# Tuning a minibinder against a STAS/SEC14 domain protein

The target is a STAS/SEC14 domain-containing protein from a BD1-7 clade bacterium.

Target sequence: MIRLLPESHDDILMVQASHKLTATDYKETFEPALQSRINEYGHIDLMFSFTDDFDGFELGAMWEDAKFGLSHRHNFHKIALVGLPNSMRWLTKAGTSMLDFEVKNFEIGQEKEAESWLTVH

Starting binder: SPYAEAYTEALSRMSNASSNAEKIAIGMEYIAYLLAADNEVVDQLDEIGDGDSEEARERREALERAEDEIIEYVASLIMIMFEIASQ

Modelled complex:
């Protein structure tokens, strides 16, 4: 499941994933919110939060995320990952070295720090 | 296409690699190459702009197909690397 957070504003999108993030969640909720902000502002900053019960991505969601992120890689500036499982954190290091945008990990409870970091340009 | 050849080469080298770390390093090498190739395609699309001649339309369509192909190969390599990292 994915939920758009009401704290989202302007070119900053804030979302929360819980349980399994499905391909339907991506295509029907997440991608339209990303695309709308990119269309309006030309760029986007993202806070992606994960709940304690987050159980990973459906393969279809991973495929769509990879394609969308790569196609729009020049539109992202900063991505804050809040509560990303430790087993997945090596990908943020690899992604930062290959792509033009910045990615940073934050722990659950550090949402204010993450938001502050997203607003620094 | 040169992008398909690069992708096939990446898969071949990854299958011959002796460690998961080496497979991931090979994947990252080819992703970097393919993304540099896509940056060149995007630059050429920008040069065409919104030109409407038949030649401009045909070239734009060919470049858009090339970018779609490159992005799918990069996404496929990322998915393979995710699978390797989860072992």
């Amino acid at each position: 499941m994915i939920r758009l957070l009401p704290e989202s504003h302007d070119d900053i999108l804030m979302v929360q994933a819980s349980h399994k993030l499905t391909a339907t969640d991506y295509k029907e909720t997440f991608e339209p919110a990303l695309q709308s902000r990119i269309n309006e502002y030309g760029h986007i900053d993202l806070m992606f939060s994960f709940t304690d019960d987050f159980d990973g991505f459906e393969l279809g969601a991973m495929w769509e995320d990879a394609k969308f992120g790569l196609s729009h890689r020049h539109n992202f500036h900063k991505i804050a990952l809040v509560g990303l499982p430790n087993s997945m954190r090596w990908l943020t290091k690899a992604g930062t070295s290959m792509l033009d945008f910045e990615v940073k990990n934050f722990e659950i409870g550090q949402e204010k720090e993450a938001e502050s970091w997203l607003t620094v340009h | 296409s040169p992008y398909a050849e690069a992708y096939t080469e990446a898969l071949s080298r990854m299958s011959n690699a002796s460690s998961n770390a080496e497979k991931i390093a090979i994947g990252m090498e080819y992703i970097a190459y393919l993304l540099a190739a896509d940056n060149e395609v995007v630059d050429q699309l920008d040069e065409i702009g919104d030109g409407d001649s038949e030649e401009a339309r045909e070239r734009r369509e060919a470049l858009e197909r090339a970018e779609d192909e490159i992005i799918e190969y990069v996404a496929s390599l990322i998915m393979i690397m995710f699978e390797i990292a989860s072992q």

All structures and binding outcomes here are computed predictions, not experimental measurements.

## Round 1: N39H and A85H

Binder Asn39, on helix 2, hydrogen-bonds to target Arg73 and His74; Ala85, on helix 3, rests against target Trp90. Relative to the parent, the best design so far, the mutations weaken the predicted association. His85 adds a hydrogen bond to Trp90, but His39 only grazes Arg73, so the lost bonds may outweigh the new one. The parent stays unless a variant beats it.

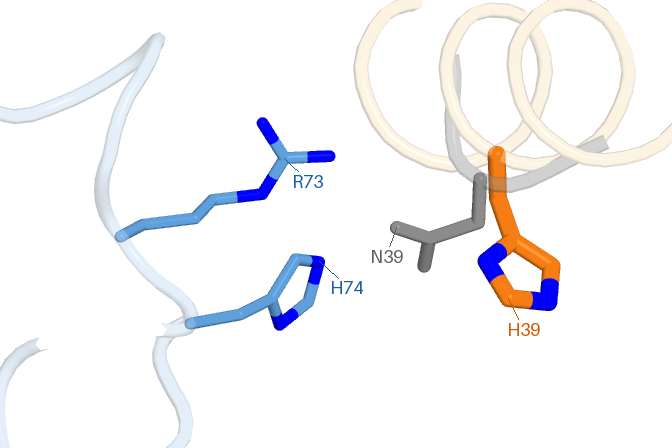
N39H beside target Arg73 and His74, with the old side chain gray, the new one orange and target residues blue. The close-ups each come from a single predicted structure, whose polar contacts are dashed; a bond that most other predictions lack is treated as absent in the text.

## Round 2: D38E and F82W

Binder Asp38 forms a salt bridge with target Arg73, while Phe82, on helix 3, meets target Met62, Met88 and Leu91. In this variant, the modelled hold is weaker. Glu38 keeps the bridge, and Trp82 keeps the methionines but loses Leu91. Either larger side chain may fit less comfortably.

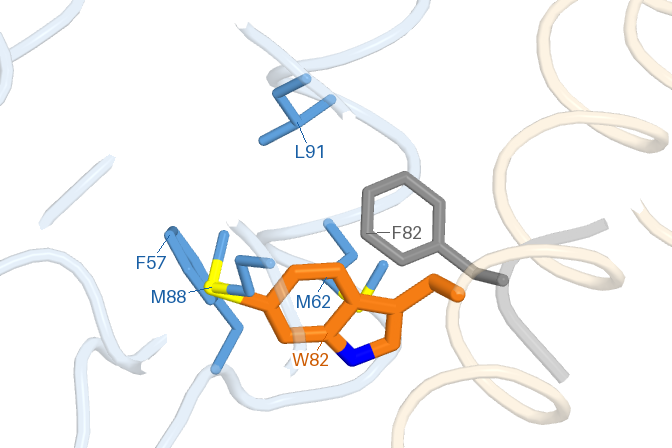
F82W with target Phe57, Met62, Met88 and Leu91.

## Round 3: N39F and M79A

These mutations replace binder Asn39, bonded to target Arg73 and His74, and Met79, which lies against target Met62 and Trp63. The predicted complex is greatly destabilized. Phe39 cannot make those hydrogen bonds and merely brushes target Met98. Ala79 keeps its partners with less surface to bury, and nearby packing rearranges. Both losses plausibly contribute.

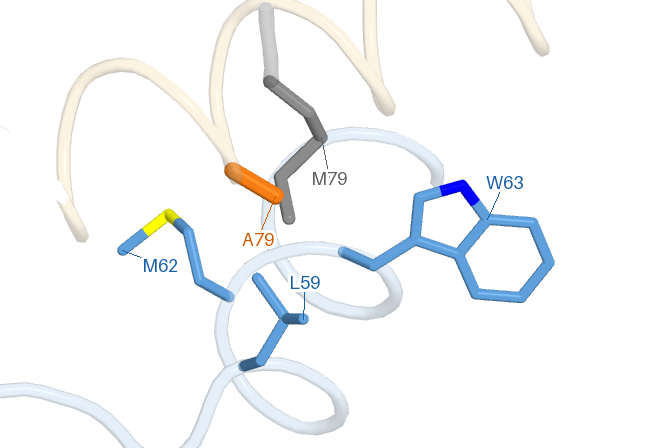
M79A with target Leu59, Met62 and Trp63.

## Round 4: I31W and N39M

On binder helix 2, Ile31 touches target Met98 and Asn39 bonds to target Arg73 and His74. The change hurts predicted binding. The binder docks differently, with Trp31 against target Leu59, Met62 and Trp63, and Met39 just reaching target Ser87. Added bulk and lost hydrogen bonds may together disfavor the original placement.

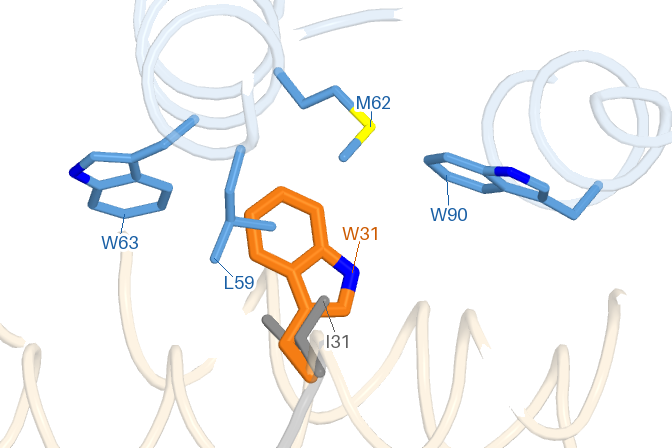
I31W with target Leu59, Met62, Trp63 and Trp90, the old binder overlaid on the new pose.

## Round 5: I24P and A85G

Binder Ile24, on helix 2, has no consistent target contact; Ala85 touches target Trp90. Compared with the parent, the computed association weakens. Pro24 also lacks a steady partner, and Gly85 hardly reaches Trp90. Proline and glycine both tend to destabilize helices, which may compound the lost packing.

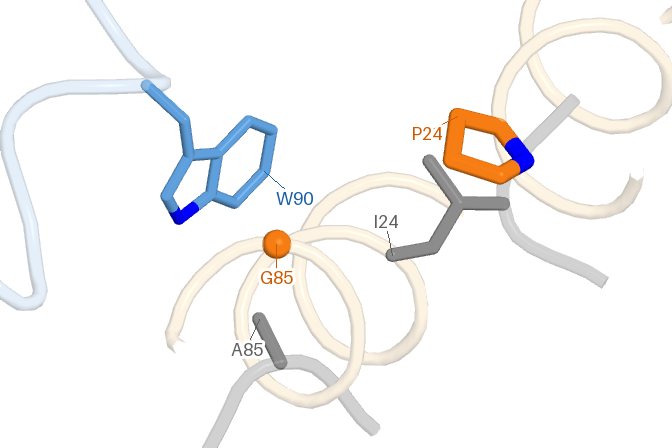
A85G and I24P with target Trp90.

## Round 6: F82K and A85K

Binder Phe82 sits against target Met62, Met88 and Leu91, and Ala85 against target Trp90. With both lysines, the predicted hold is far weaker. No reliable bound arrangement emerges, probably because burying charges against this hydrophobic patch is costly.

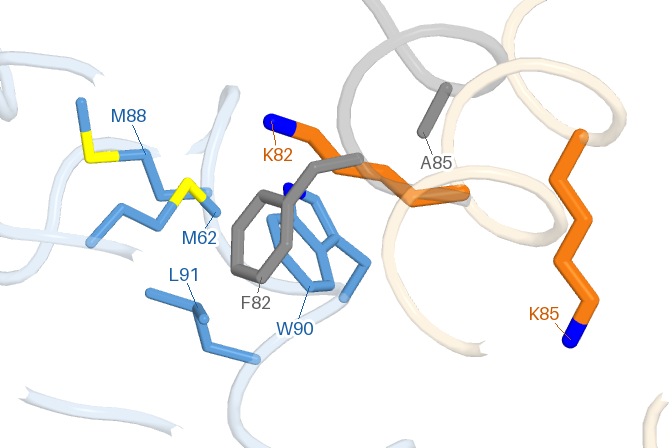
F82K and A85K with target Met62, Met88, Trp90 and Leu91.

## Round 7: N39D and I71L

Binder Asn39 bonds to target Arg73 and His74; Ile71, on helix 3, contacts target Lys67 and Leu70. The pair destabilizes the modelled complex. Asp39 forms a salt bridge with Arg73 but loses His74, while Leu71 shifts to target Ser71. The new charge pair apparently cannot repay what is lost.

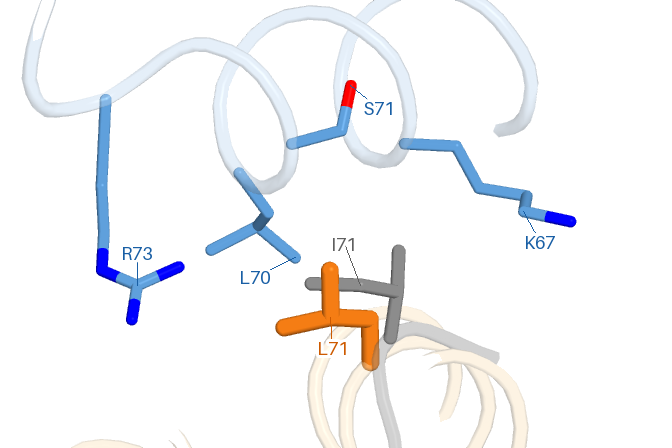
I71L with target Lys67, Leu70, Ser71 and Arg73.

## Round 8: E72D and F82Y

Binder Glu72 leans on target Trp63, and Phe82 on target Met62, Met88 and Leu91. The change helps predicted binding, and this variant becomes the parent.

Asp72 forms a salt bridge with target Lys67. Tyr82 keeps the methionines, trades Leu91 for target Phe57 and hydrogen-bonds to that residue's backbone. Helix 2 also gains packing. Tyrosine plausibly suits this site by pairing a hydrophobic ring with a polar tip, though neither mutation is tested alone.

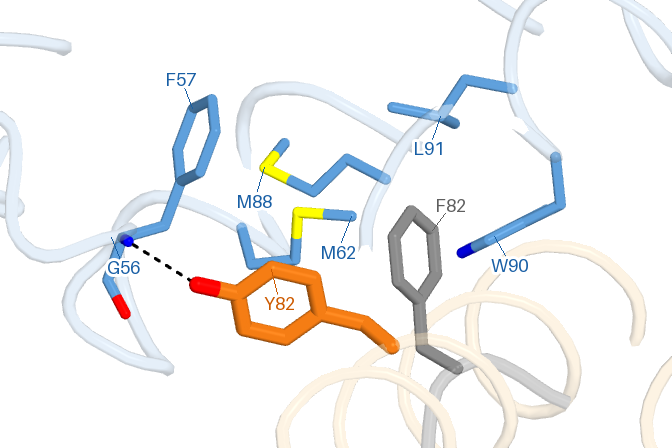
F82Y with target Phe57, Met62, Met88 and Leu91.

## Round 9: L35D and Y82H

Binder Leu35, on helix 2, nestles against target Leu70, Arg73 and Leu99; Tyr82 engages target Phe57, Met62 and Met88. Relative to the new parent, the predicted association weakens sharply. The binder cannot be placed with confidence. Aspartate would put charge beside leucines, and histidine may be too short for the backbone bond.

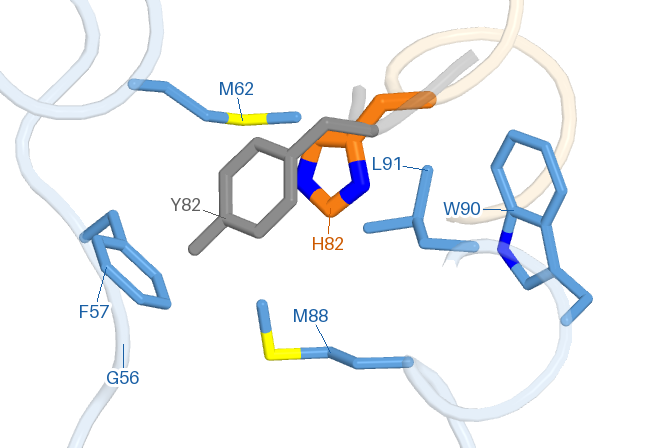
Y82H with target Phe57, Met62, Met88 and Trp90.

## Round 10: I31A and Y82E

Binder Ile31 contacts target Met98, while Tyr82 bonds to the backbone of target Phe57. This variant's modelled hold is weaker. Ala31 still touches Met98. Glu82 contacts target Met62 and hydrogen-bonds to Trp90, but gives up Phe57 and Met88. Packing also thins elsewhere, and the new bond seems insufficient compensation.

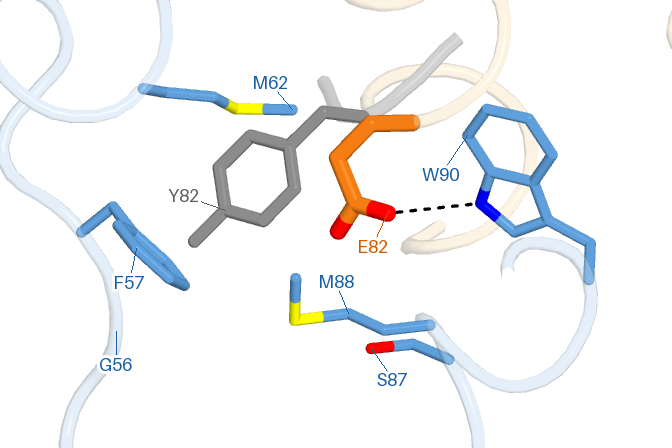
Y82E with target Phe57, Met62, Met88 and Trp90.

## Round 11: A32V and I78N

Binder Ala32, on helix 2, touches target Met98; Ile78, on helix 3, covers target Ala66 and Leu70. The computed complex is much less stable, and no trustworthy pose remains. Valine may crowd a tight spot, or asparagine may bury a polar group without a partner.

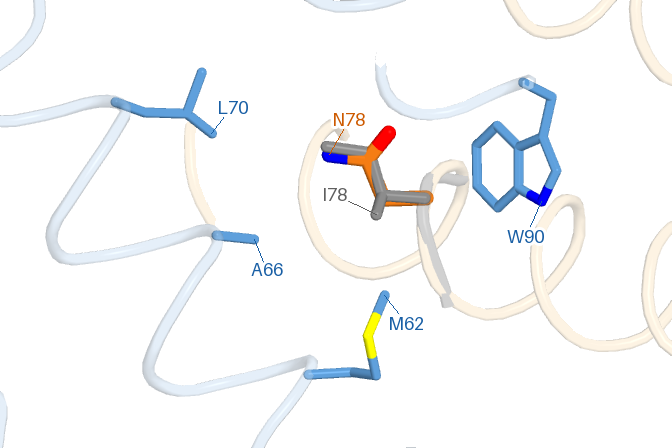
I78N with target Met62, Ala66, Leu70 and Trp90.

## Round 12: M28Y and A75R

Binder Met28 lies along target Lys93, Ala94 and Met98, and Ala75 faces target Trp63. The change is predicted to hurt binding. Tyr28 and Arg75 gain hydrogen bonds to the target backbone at Trp90 and Trp63, respectively. However, Arg75 brings positive charge close to target Lys67. That repulsion, with packing lost elsewhere, may outweigh the gains.

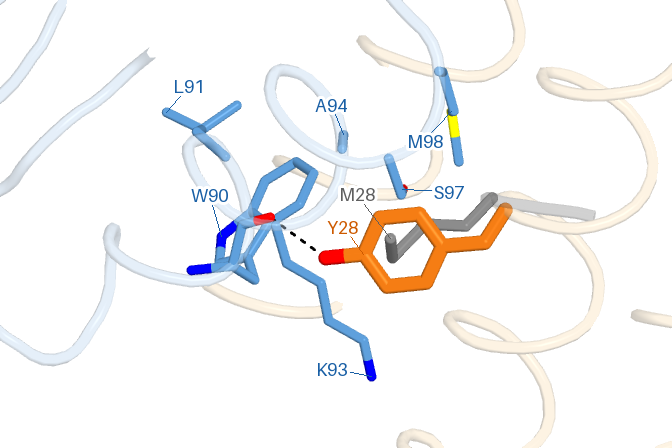
M28Y with target Trp90, Lys93, Ala94 and Met98.

## Round 13: I71M and I78T

Binder Ile71 contacts target Lys67 and Leu70; Ile78 contacts target Ala66 and Leu70. Against the parent, the modelled association is far weaker. Met71 retains only Leu70 and Thr78 only Ala66, while helix 2 loses contacts too. The isoleucines probably match this target helix more closely.

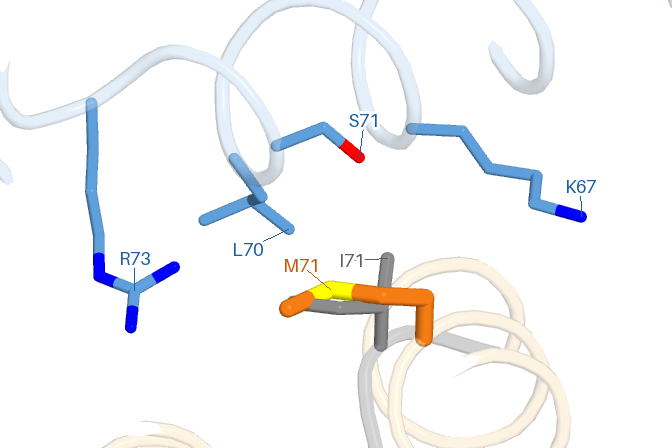
I71M with target Lys67, Leu70, Ser71 and Arg73.

## Round 14: M79L and S86Q

Binder Met79 touches target Leu59, Met62 and Trp63; Ser86, near the end of helix 3, has no lasting target contact. The variant's predicted hold is stronger, so it becomes the parent. Leu79 keeps Met62 and Trp63, and Gln86 hydrogen-bonds to target Ser87. Glutamine's longer reach may extend the interface while leucine preserves hydrophobic packing.

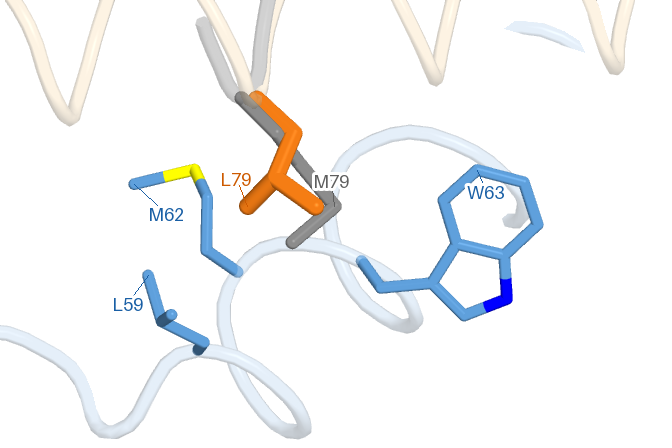
M79L with target Leu59, Met62 and Trp63.

## Round 15: E67S and V74M

On binder helix 3, Glu67 skims target Arg73 and Val74 touches target Leu70. The mutations stabilize the predicted complex, and both carry forward. Ser67 has no steady partner, and Met74 still meets Leu70. Binder Leu35 gains contact with target Met98, and binder Ile71 with target Ser71. The helices may settle more snugly; the mutated residues' own contacts do not explain the gain.

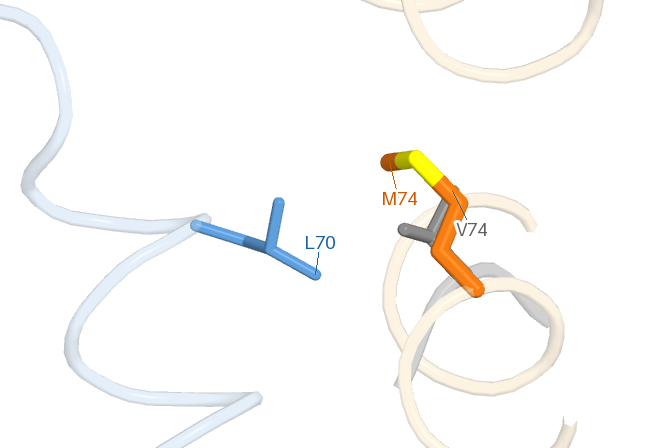
V74M with target Leu70.

## Round 16: I71V and L79Y

Binder Ile71 spans target Lys67, Leu70 and Ser71; Leu79 meets target Met62 and Trp63. The change hurts computed binding. Val71 keeps only Lys67, while Tyr79 picks up target Leu59 as binder Glu83 loses it. The lost packing may outweigh the gains, which include a salt bridge from binder Asp68 to target Lys67.

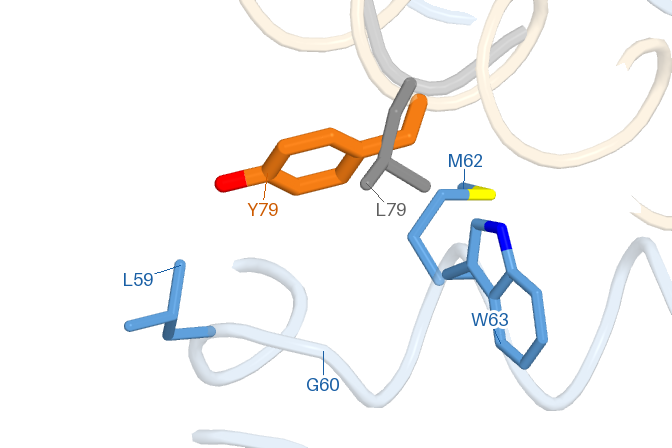
L79Y with target Leu59, Gly60, Met62 and Trp63.

## Round 17: L79A and Y82E

Binder Leu79 contacts target Met62 and Trp63; Tyr82 engages target Phe57, Leu59, Met62 and Met88. Relative to the parent, the predicted association weakens greatly. Ala79 keeps its partners, but Glu82 touches only target Met62 and Trp90, and the hydrogen bonds to target Phe57 and Ser87 disappear. Shrinking both neighbors and adding charge probably leaves this hydrophobic patch poorly filled.

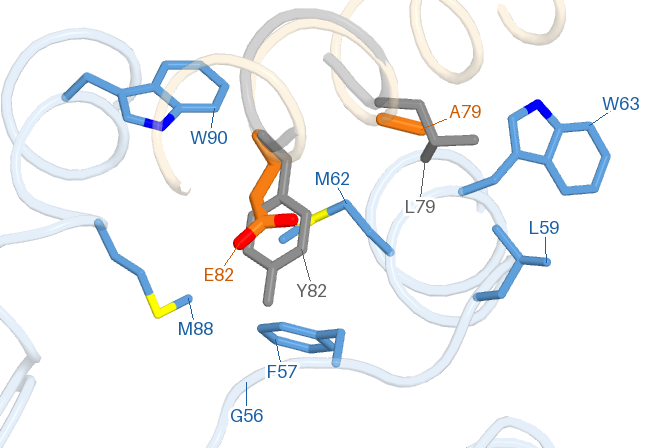
Y82E and L79A with target Phe57, Met62, Trp63, Met88 and Trp90.

## The final design

The best design comes from round 15 and carries E67S, E72D, V74M, M79L, F82Y and S86Q. It is predicted to bind far better than the starting binder, with a confidently modelled interface.

Final sequence: SPYAEAYTEALSRMSNASSNAEKIAIGMEYIAYLLAADNEVVDQLDEIGDGDSEEARERREALERASDEIIDYMASLILIMYEIAQQ

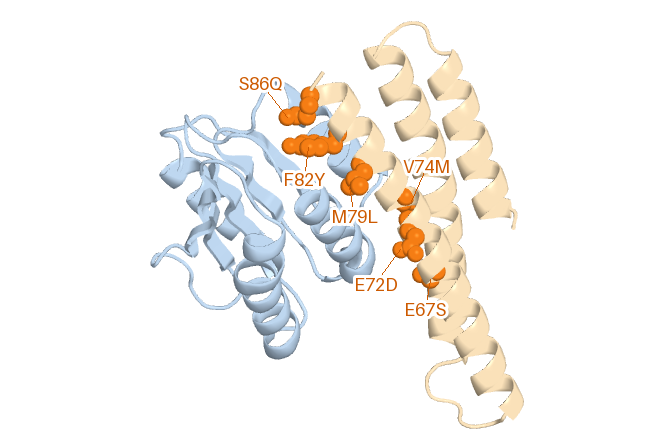
The final complex, with the target pale blue, the binder pale orange and side chains that differ from the start as orange spheres.

## What this target wants

Mutations come in pairs throughout, so preferences at single positions are inferences. The predictions favor a hydrophobic face on binder helix 3: Ile71, Met74, a small Ala75, Ile78 and Leu79, covering the target helix from Met62 to Ser71. At binder position 82 they favor tyrosine, which packs against target Met62 and Met88 while bonding to the backbone of Phe57. On helix 2, nonpolar Met28, Ile31, Ala32 and Leu35 gather around target Met98.

Around this core, the predictions favor well-placed polar groups: binder Asp38 and Asn39 toward target Arg73, binder Asp72 toward target Lys67, and binder Gln86 toward target Ser87.

They disfavor charge at binder positions 35, 75 and 82, polar residues at 78, alanine or tyrosine at 79, helix breakers, and every tested replacement of Asn39 or Ile71. An extra hydrogen bond or salt bridge often fails to improve predicted binding when packing is lost along with it.